Design review: a 70-residue minibinder against a DUF924 family protein

The target is a DUF924 family protein, and the sequence used may be one domain of it.

Target sequence: MIAKTERNKQADVVLAFWELAGEARWFTRNDAFDANVRQHFSEQHFAAARGEYADWMTRAEDALALLLLLDQIPRNAFRGSAHAYATDGLALFYAKQAIARGFDQQVSAQLRLFFYLPFEHAEELQEQARSVTLITALGDAETTRYALEHQQIIQRFGRFPHRNAVLGRENTVEEQQFLDEGGFAG
Starting binder: RRRRRRRTDDDDDEIQEVLDRALPYLQRYLRGGGDDDDDGFFLRIIIVLVLDIIDIIDDDDDDDDERRRR

The predicted pose of the binder on its target:
């Protein structure tokens, strides 16, 4: 144990919840789970969005909880809303700091992915390249395939077409054809 | 609708996995010895979260699978 700081109970609740949910719920749409996330974590999400948890960047587990509040939780709690993506930029900002501080290396490989998803979610080629590098190092073929797929979309369109409707962005002809052919369309 | 009246073997396995994942967090706060009121409060929150996840597993509608959003 390197750090001797007092336990962060609020961060522990976020982490416990995410671990309890497990992979079966992390990447699968489930309306009951989404409602549960919204009920328990909306207040903490908005606190994180206001910058109130910046001191969580002192320990690996606390930083991970902060990234979950900014990158993952809004995707469940606010599914179908522009707000699902509203804190992606802040999550990316913290993810860069967390990796520079080595926090990603202090958690399990399964949880380590969540330090990297903010890069995968970025609509910028430089961040997509960083995403692919980081995620490939995890050594999981399926996880790497998703990172490559996100990168290819940003290489092709410069943005994620599936977000256009909720963000008020008009599809180009090429983006509409992509969505019509089943590319990331729900 | 009352889908929660029947629990499958797969549900039981998943519930056990949830309990196993909860244990480190429960242990983290059980050792407080009752001296810190905040430990008892957070322990109860974790237990509520466990029960909520178990309810979601029991109430799972198989029609809602297969969506990925990484």
């Amino acid at each position: 144990m390197i750090a001797k700081t007092e336990r962060n109970k609020q961060a522990d609740v976020v982490l416990a919840f995410w671990e309890l949910a497990g992979e079966a719920r992390w990447f699968t749409r489930n309306d009951a789970f989404d409602a549960n996330v919204r009920q328990h974590f909306s207040e903490q999400h908005f606190a994180a969005a206001r910058g109130e948890y910046a001191d969580w960047m002192t320990r690996a587990e606390d930083a991970l909880a902060l990234l979950l509040l900014l990158d993952q939780i809004p995707r469940n709690a606010f599914r179908g809303s522009a707000h699902a993506y509203a804190t992606d930029g802040l999550a990316l900002f913290y993810a860069k700091q967390a990796i520079a501080r080595g926090f990603d290396q202090q958690v399990s490989a399964q949880l380590r992915l969540f330090f990297y998803l903010p890069f995968e979610h970025a609509e910028e080629l430089q961040e997509q390249a960083r995403s692919v590098t980081l995620i490939t190092a995890l050594g999981d073929a399926e996880t790497t395939r998703y990172a490559l797929e996100h990168q290819q979309i940003i290489q092709r369109f410069g943005r994620f077409p599936h977000r256009n409707a909720v963000l008020g962005r008009e599809n180009t002809v090429e983006e509409q054809q992509f969505l019509d052919e089943g590319g990331f369309a729900g | 609708r009352r889908r929660r009246r029947r629990r499958t073997d797969d549900d039981d396995d998943e519930i056990q996995e949830v309990l196993d994942r909860a244990l480190p967090y429960l242990q983290r706060y059980l050792r407080g010895g009752g001296d810190d009121d905040d430990d008892g409060f957070f322990l109860r929150i974790i237990i509520v979260l466990v029960l909520d996840i178990i309810d979601i597993i029991d109430d799972d509608d198989d029609d809602d699978d297969e969506r990925r959003r990484r």

Everything said here about structure and binding comes from computational prediction, and nothing has been measured.

Round 1 pairs two mutations on the binder's first helix, V18Q and Y29L. In the starting design, which is the first lead, V18 only grazes the target's L20. Y29 does more, lying against R7, K9 and D12 and hydrogen-bonding to D12. The V18Q + Y29L binder is predicted to underperform the current lead by a wide margin, so the lead stays. The model no longer places the binder with any confidence, which leaves no new contacts to read. Leucine cannot replace tyrosine's hydrogen bond to D12, a likely part of the loss, but the pair cannot be separated.

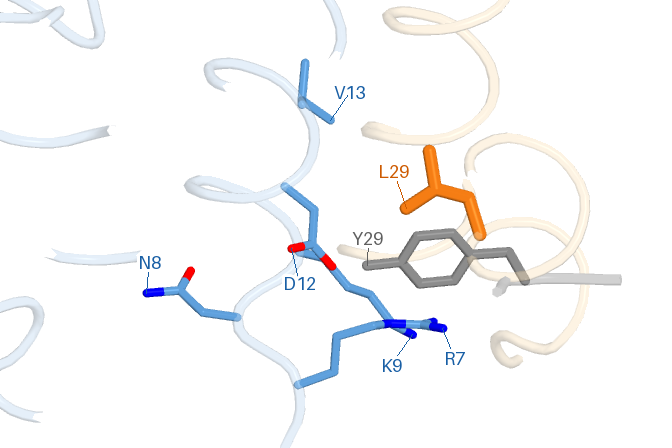
Close-up of Y29L near target residues R7, N8, K9, D12 and V13, with the old side chain in gray, the new one in orange and the target's residues in blue. In every panel, a dashed line is a polar contact in that particular model; the text counts only contacts that most of the models share.

Round 2 tries R21Q + D52S. R21, on helix 1, sits at the edge of the target's E19, L20 and G22. D52, on helix 2, packs on N36 and hydrogen-bonds to N36 and H40. So, the R21Q + D52S variant versus the current lead: it is predicted to bind far weaker, and it is dropped. Again no trustworthy pose comes back. Both mutations remove a charge, and serine is also shorter than aspartate, so it may not reach the same partners. Which change matters more is open.

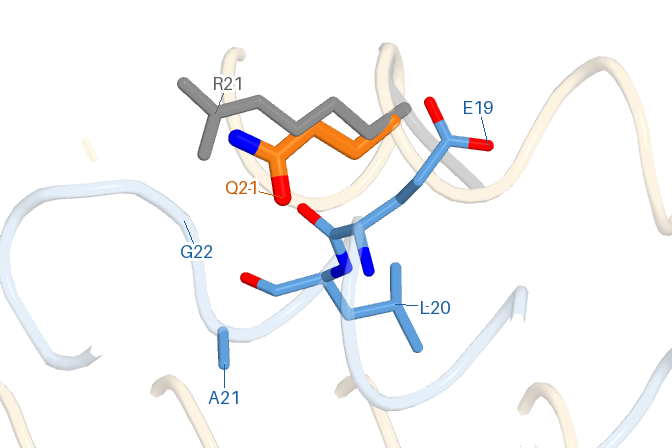
Close-up of R21Q, laid onto the earlier design's pose, near target residues E19, L20, A21 and G22.

Round 3 moves to the binder's C-terminal tail with R67W + R70T. R67 packs on the target's R29, a neighbor of like charge. R70 has a salt bridge with E23, packing on F27 and Y146, and hydrogen bonds to T143 and H150. In the R67W + R70T variant, the predicted bond with the target is about as strong as in the current lead, which stays in place. W67 now pairs backbone to backbone with F27 and packs on G186, while T70 settles among H150, H162 and F184. The tail seems able to trade one set of contacts for another at little cost.

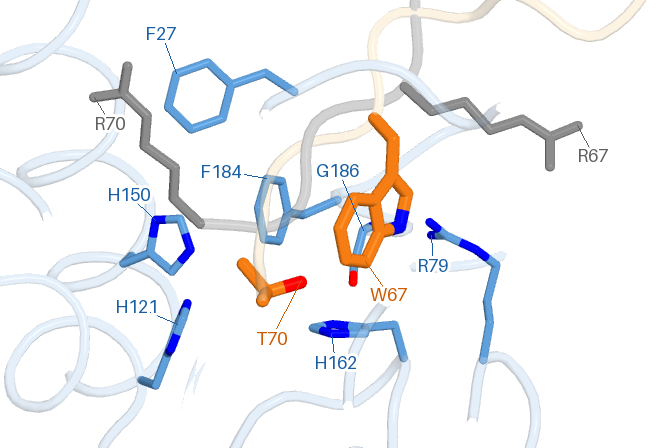
Close-up of R67W and R70T, with the old binder laid onto the new pose, near target residues F27, R79, H121, H150, H162, F184 and G186.

Round 4 combines R28K on helix 1 with D64N in the loop after helix 2. R28 packs on R7 and forms salt bridges with D12 and E61, while D64 merely brushes T28 and R29. Under R28K + D64N, the interface is predicted to become neither clearly stronger nor weaker, and the lead is unchanged. K28 keeps the salt bridge with D12 and the packing on R7 but loses E61. Lysine carries the same positive charge as arginine, which probably explains why the swap is tolerated.

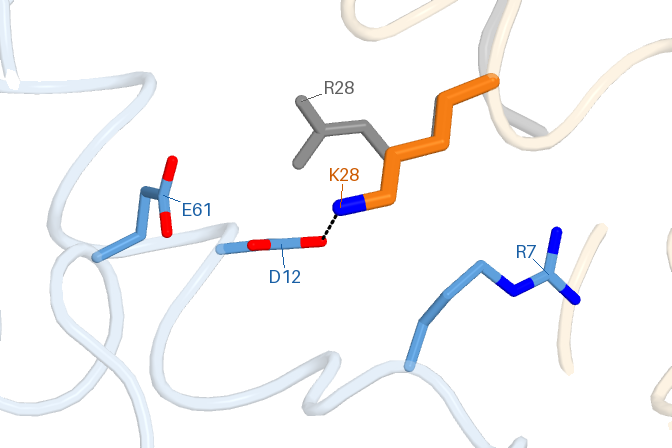
Close-up of R28K near target residues R7, D12 and E61.

Round 5 keeps R28K and adds L49K. L49 is on helix 2, packed against the target's F17 and H40. The R28K + L49K variant looks like a much worse binder than the current lead in the predictions, and it is set aside. The binder loses its confident placement. Since R28K came through the previous round without harm, suspicion falls on L49K, which puts a charged side chain where a greasy one had met F17.

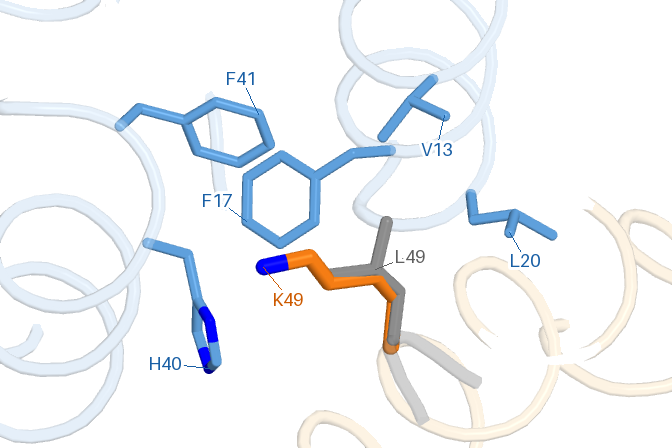
Close-up of L49K near target residues V13, F17, L20, H40 and F41.

Round 6 holds L49K and changes its partner, giving R28S + L49K. The starting contacts are the same as before: R28 with R7, D12 and E61, and L49 with F17 and H40. R28S + L49K makes predicted binding far weaker, and the lead survives. There is no reliable pose here either. Serine gives up the positive charge that faces D12, so it may contribute, but the result also fits a lysine that is poorly suited to position 49.

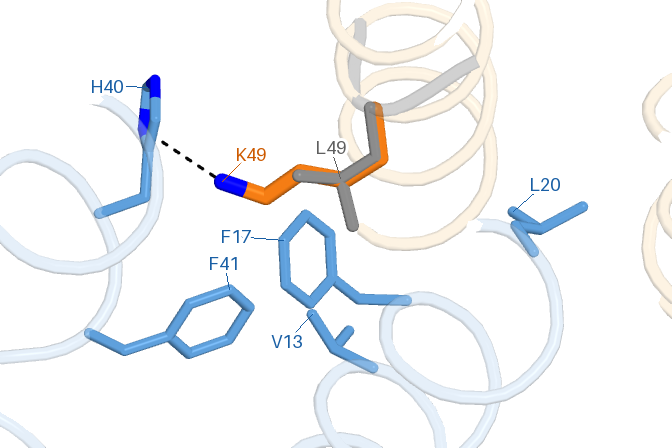
Close-up of L49K, from the variant that also carries R28S, near target residues V13, F17, L20, H40 and F41.

Round 7 tests R28F + R70M, replacing two arginines with uncharged side chains. R28 has its salt bridges to D12 and E61, and R70 its tail contacts with E23, F27, Y146, T143 and H150. The binder carrying R28F + R70M is predicted to roughly match the current lead, which is retained. F28 still packs on R7 but has no salt bridge, and M70 holds no lasting contact with the target. The charges at 28 and 70 therefore look dispensable in this pairing, perhaps because the helices supply most of the grip.

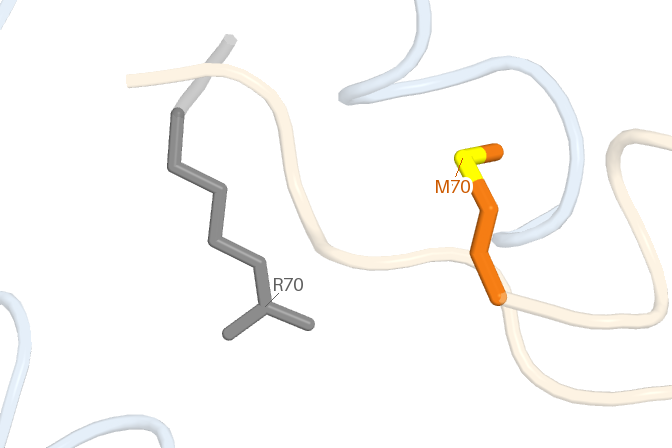
Close-up of R70M, with the old binder laid onto the new pose; no target residue is close enough to be drawn.

Round 8 brings in I57L + R67L. I57, near the end of helix 2, just reaches the target's R25, and R67 packs on R29. So, the I57L + R67L variant versus the current lead: it is predicted to bind far weaker, and the lead stands. No dependable pose is found. The old contacts do not explain so large a drop, because both residues sit at the margin and R67 was replaced by tryptophan earlier without clear harm.

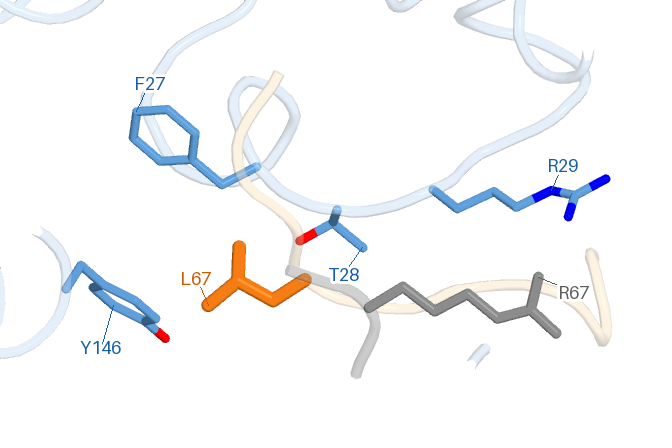
Close-up of R67L, laid onto the earlier design's pose, near target residues F27, T28, R29 and Y146.

Round 9 returns to helix 1 with V18A + R31E. V18 lightly touches L20, and R31 has no steady contact with the target. In the V18A + R31E variant, the predicted bond with the target is much weaker than in the current lead, so neither mutation is kept. The placement is lost once more. Alanine offers L20 less surface than valine, and R31E reverses a charge, but the contacts do not say which change is responsible.

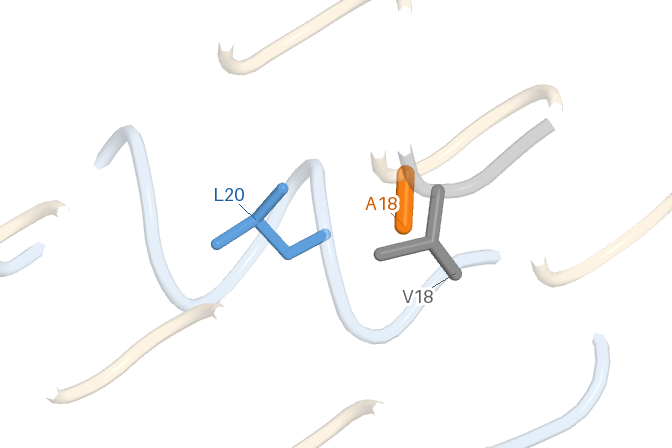
Close-up of V18A, laid onto the earlier design's pose, near target residue L20.

Round 10 changes two neighbors on helix 2, I45R + L49M. I45 packs on the target's V13, and L49 on F17 and H40. Under I45R + L49M, the interface is predicted to become stronger, and this variant becomes the new lead. R45 still packs on V13 and adds side-chain hydrogen bonds to Q44 and to the backbone of H40. M49 keeps F17 and H40 and also reaches V13. Arginine probably helps by pairing a greasy stem with a polar end, though the gain belongs to the pair.

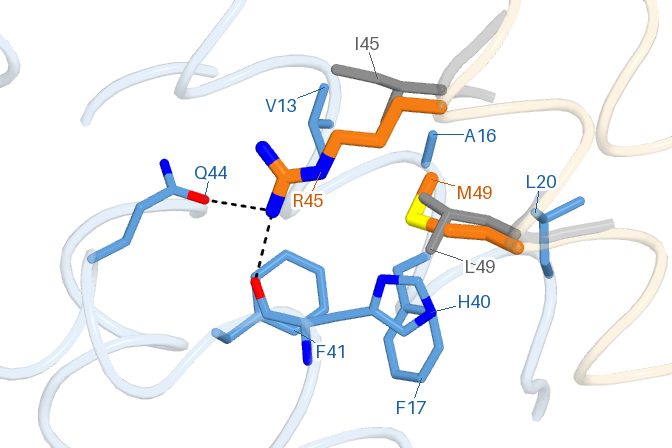
Close-up of I45R and L49M near target residues V13, A16, F17, L20, H40, F41 and Q44.

Round 11 works on the same two positions from the new lead, with R45I + M49F. R45 has its packing on V13 and its hydrogen bonds to Q44 and H40, and M49 packs on V13, F17 and H40. The R45I + M49F variant looks like neither a clearly better nor a clearly worse binder in the predictions, and the lead is kept. I45 now barely meets V13, while F49 spreads over V13, F17, L20, H40 and F41. The larger aromatic surface at 49 may make up for the hydrogen bonds lost at 45.

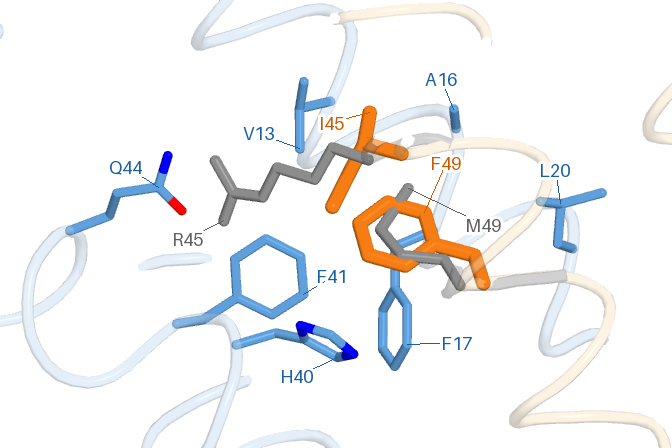
Close-up of R45I and M49F near target residues V13, A16, F17, L20, H40, F41 and Q44.

Round 12 introduces L23R + R70H. L23, on helix 1, has no steady contact with the target, and R70 in this lead packs on F27 and Y146. L23R + R70H makes predicted binding essentially no different, so the lead does not change. R23 also finds no steady partner, and H70 keeps F27 but not Y146. Neither position appears to carry much of the interface.

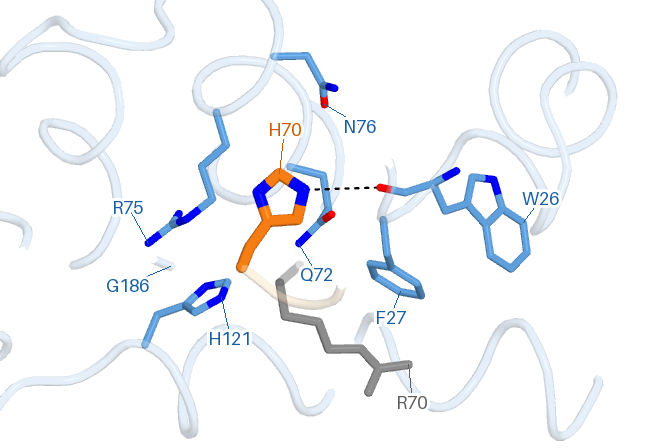
Close-up of R70H near target residues W26, F27, Q72, R75, N76, H121 and G186.

Round 13 joins R28L to D52S. R28 packs on R7 and bridges to D12 and E61, and D52 packs on N36 and hydrogen-bonds to H40. The R28L + D52S binder is predicted to underperform the current lead, which remains. L28 packs on K4 and R7 with no salt bridge, and S52 hydrogen-bonds to N36 but no longer to H40. As R28F did no clear harm earlier, the loss of aspartate's charge and reach at 52 is the likelier problem, though R28L is not cleared.

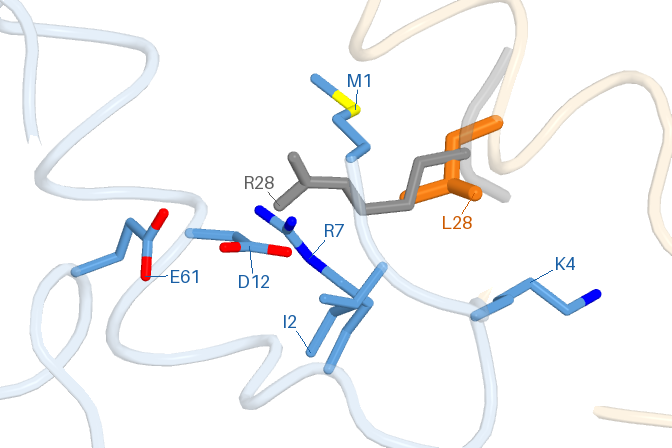
Close-up of R28L near target residues M1, I2, K4, R7, D12 and E61.

Round 14 pairs D59E with R69Y. D59, at the end of helix 2, has no steady contact, and R69 in the tail makes a backbone-to-backbone hydrogen bond with G186. So, the D59E + R69Y variant versus the current lead: they are predicted to bind about the same, and the lead holds. E59 only skims A32, and Y69 skims F27. With so little contact before or after, a small effect is unsurprising.

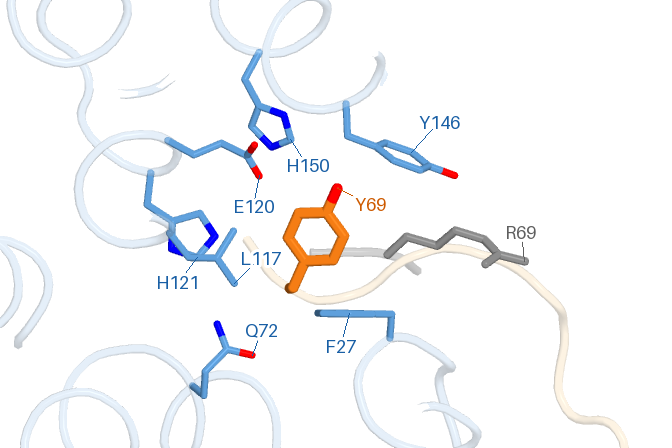
Close-up of R69Y, with the old binder laid onto the new pose, near target residues F27, Q72, L117, E120, H121, Y146 and H150.

Round 15 alters two helix 1 residues, R21L + Y25F. R21 packs on L20 and hydrogen-bonds to its backbone, despite lying near the like-charged R25. Y25 packs on L15, A16 and E19 and hydrogen-bonds to E19. In the R21L + Y25F variant, the predicted bond with the target is weaker than in the current lead, and the lead is left alone. L21 still packs on L20, while F25 keeps only A16. Both replacements lack the polar group that made a hydrogen bond, which probably accounts for the loss between them.

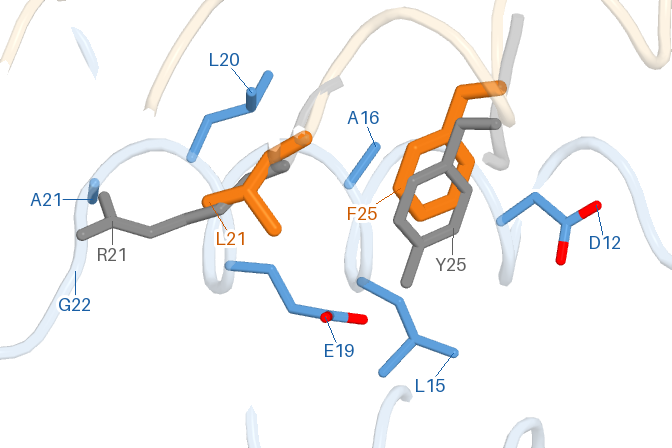
Close-up of R21L and Y25F near target residues D12, L15, A16, E19, L20, A21 and G22.

Round 16 combines Y29Q with F42N. Y29 packs on R7, K9 and D12 and hydrogen-bonds to D12, and F42, on helix 2, packs on K9, Q10 and V13. Under Y29Q + F42N, the interface is predicted to become weaker, so the mutations are not adopted. The whole pose shifts. Q29 is left with a hydrogen bond from its own backbone to K9, and N42 keeps only V13. Both changes remove an aromatic ring, and the lost packing likely matters, but the blame cannot be divided.

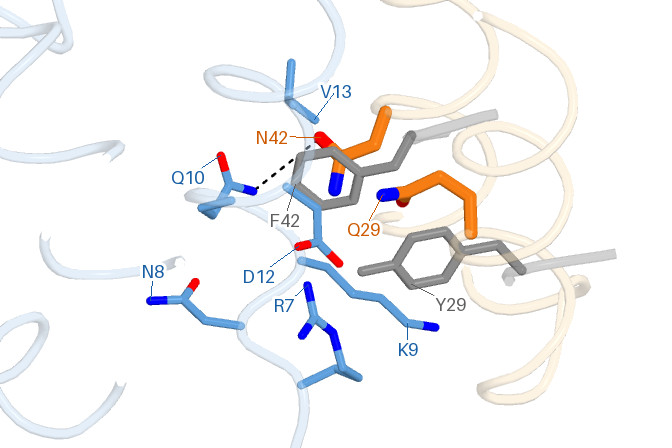
Close-up of Y29Q and F42N near target residues R7, N8, K9, Q10, D12 and V13.

Round 17 tests R6P + R67K, both in loops. R6 has no steady contact, and R67 now scarcely meets R29. The R6P + R67K variant looks like neither a clearly better nor a clearly worse binder in the predictions, and the lead carries on. P6 stays clear of the target, and K67 grazes F27 and T28. Lysine preserves the charge at 67, and neither site had much to lose.

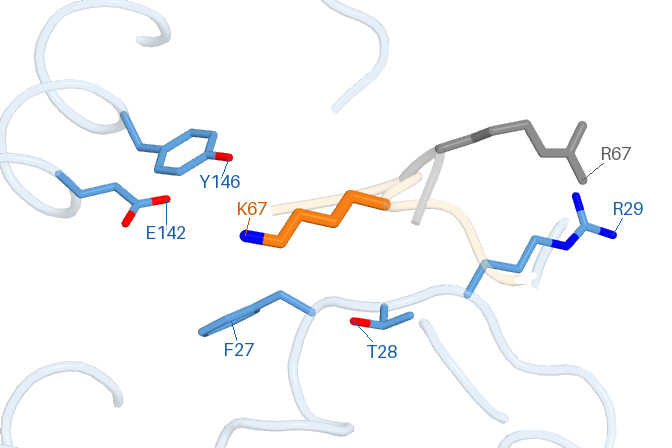
Close-up of R67K near target residues F27, T28, R29, E142 and Y146.

Round 18 sets F42T beside D60E. F42 packs on K9, Q10 and V13, and D60, in the loop after helix 2, has no steady contact. F42T + D60E makes predicted binding stronger, and the variant becomes the new lead. T42 only lightly touches K9 and V13, but E60 forms a salt bridge with R25, and D39 gains one with R7. Glutamate is longer than aspartate, which may let its charge reach R25. The pair was not split, so F42T may be helping or merely tolerated.

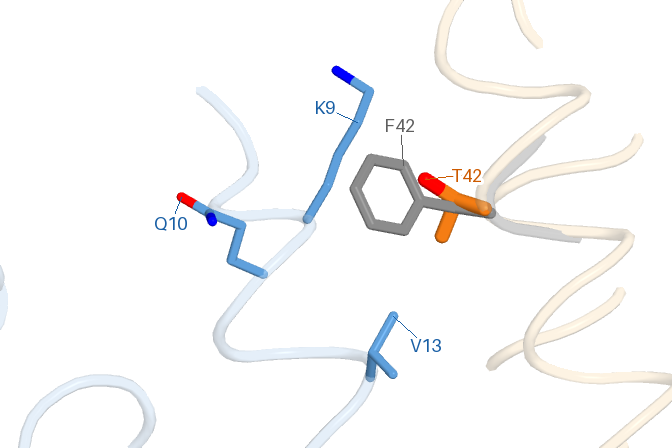
Close-up of F42T near target residues K9, Q10 and V13.

That lead is the overall best. It carries I45R, L49M, F42T and D60E, and it is predicted to bind far better than the starting design, with a confident interface.

Final binder: RRRRRRRTDDDDDEIQEVLDRALPYLQRYLRGGGDDDDDGFTLRRIIVMVLDIIDIIDDEDDDDDERRRR

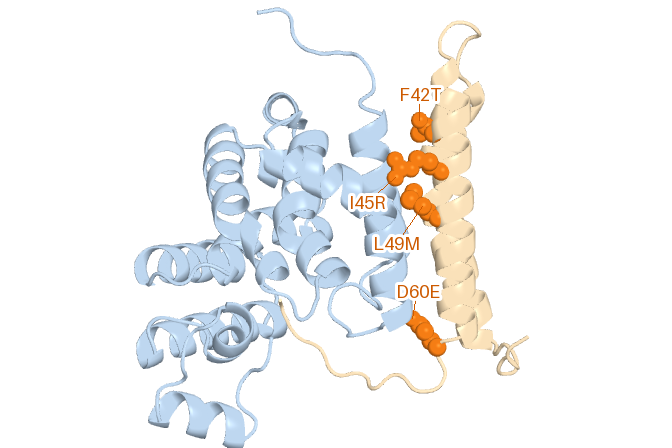
The whole final complex, with the target in pale blue, the binder in pale orange and the side chains that differ from the start as orange spheres.

What this target wants, as far as the predictions go, is two binder helices that mix greasy packing with well-placed polar groups. On helix 1, they favor keeping tyrosine at 25, against L15, A16 and E19, and at 29, against R7, K9 and D12. Every variant that changed either one fell, though always with a second mutation. R21 and V18, both beside L20, also look worth keeping, with the same doubt. Position 28 is more forgiving: lysine and phenylalanine each passed without clear harm.

On helix 2, position 49 faces V13, F17 and H40 and calls for an uncharged, greasy side chain. Leucine, methionine and phenylalanine all appear in confidently placed designs, while lysine was in a collapsed one both times. Position 45 suits arginine, which can pack on V13 and reach Q44 and H40, although isoleucine held level when phenylalanine sat at 49. Aspartate at 52 is best left to meet N36 and H40, since both serine variants lost ground. V50, I53 and I56 fill the greasy stretch around L20, A21, A32 and F33; they were never varied, so their importance is read from contacts alone.

Acids suit the target's basic patches: D36 and D39 near K9 and R7, and E14 and E60 near R25. The tail at 67, 69 and 70 accepts many side chains and offers little predicted gain, with the collapse of I57L + R67L as an unexplained warning. Above all, the predictions favor avoiding a charge at 49, and avoiding swaps that strip the hydrogen-bonding groups from 21, 25, 29 and 52.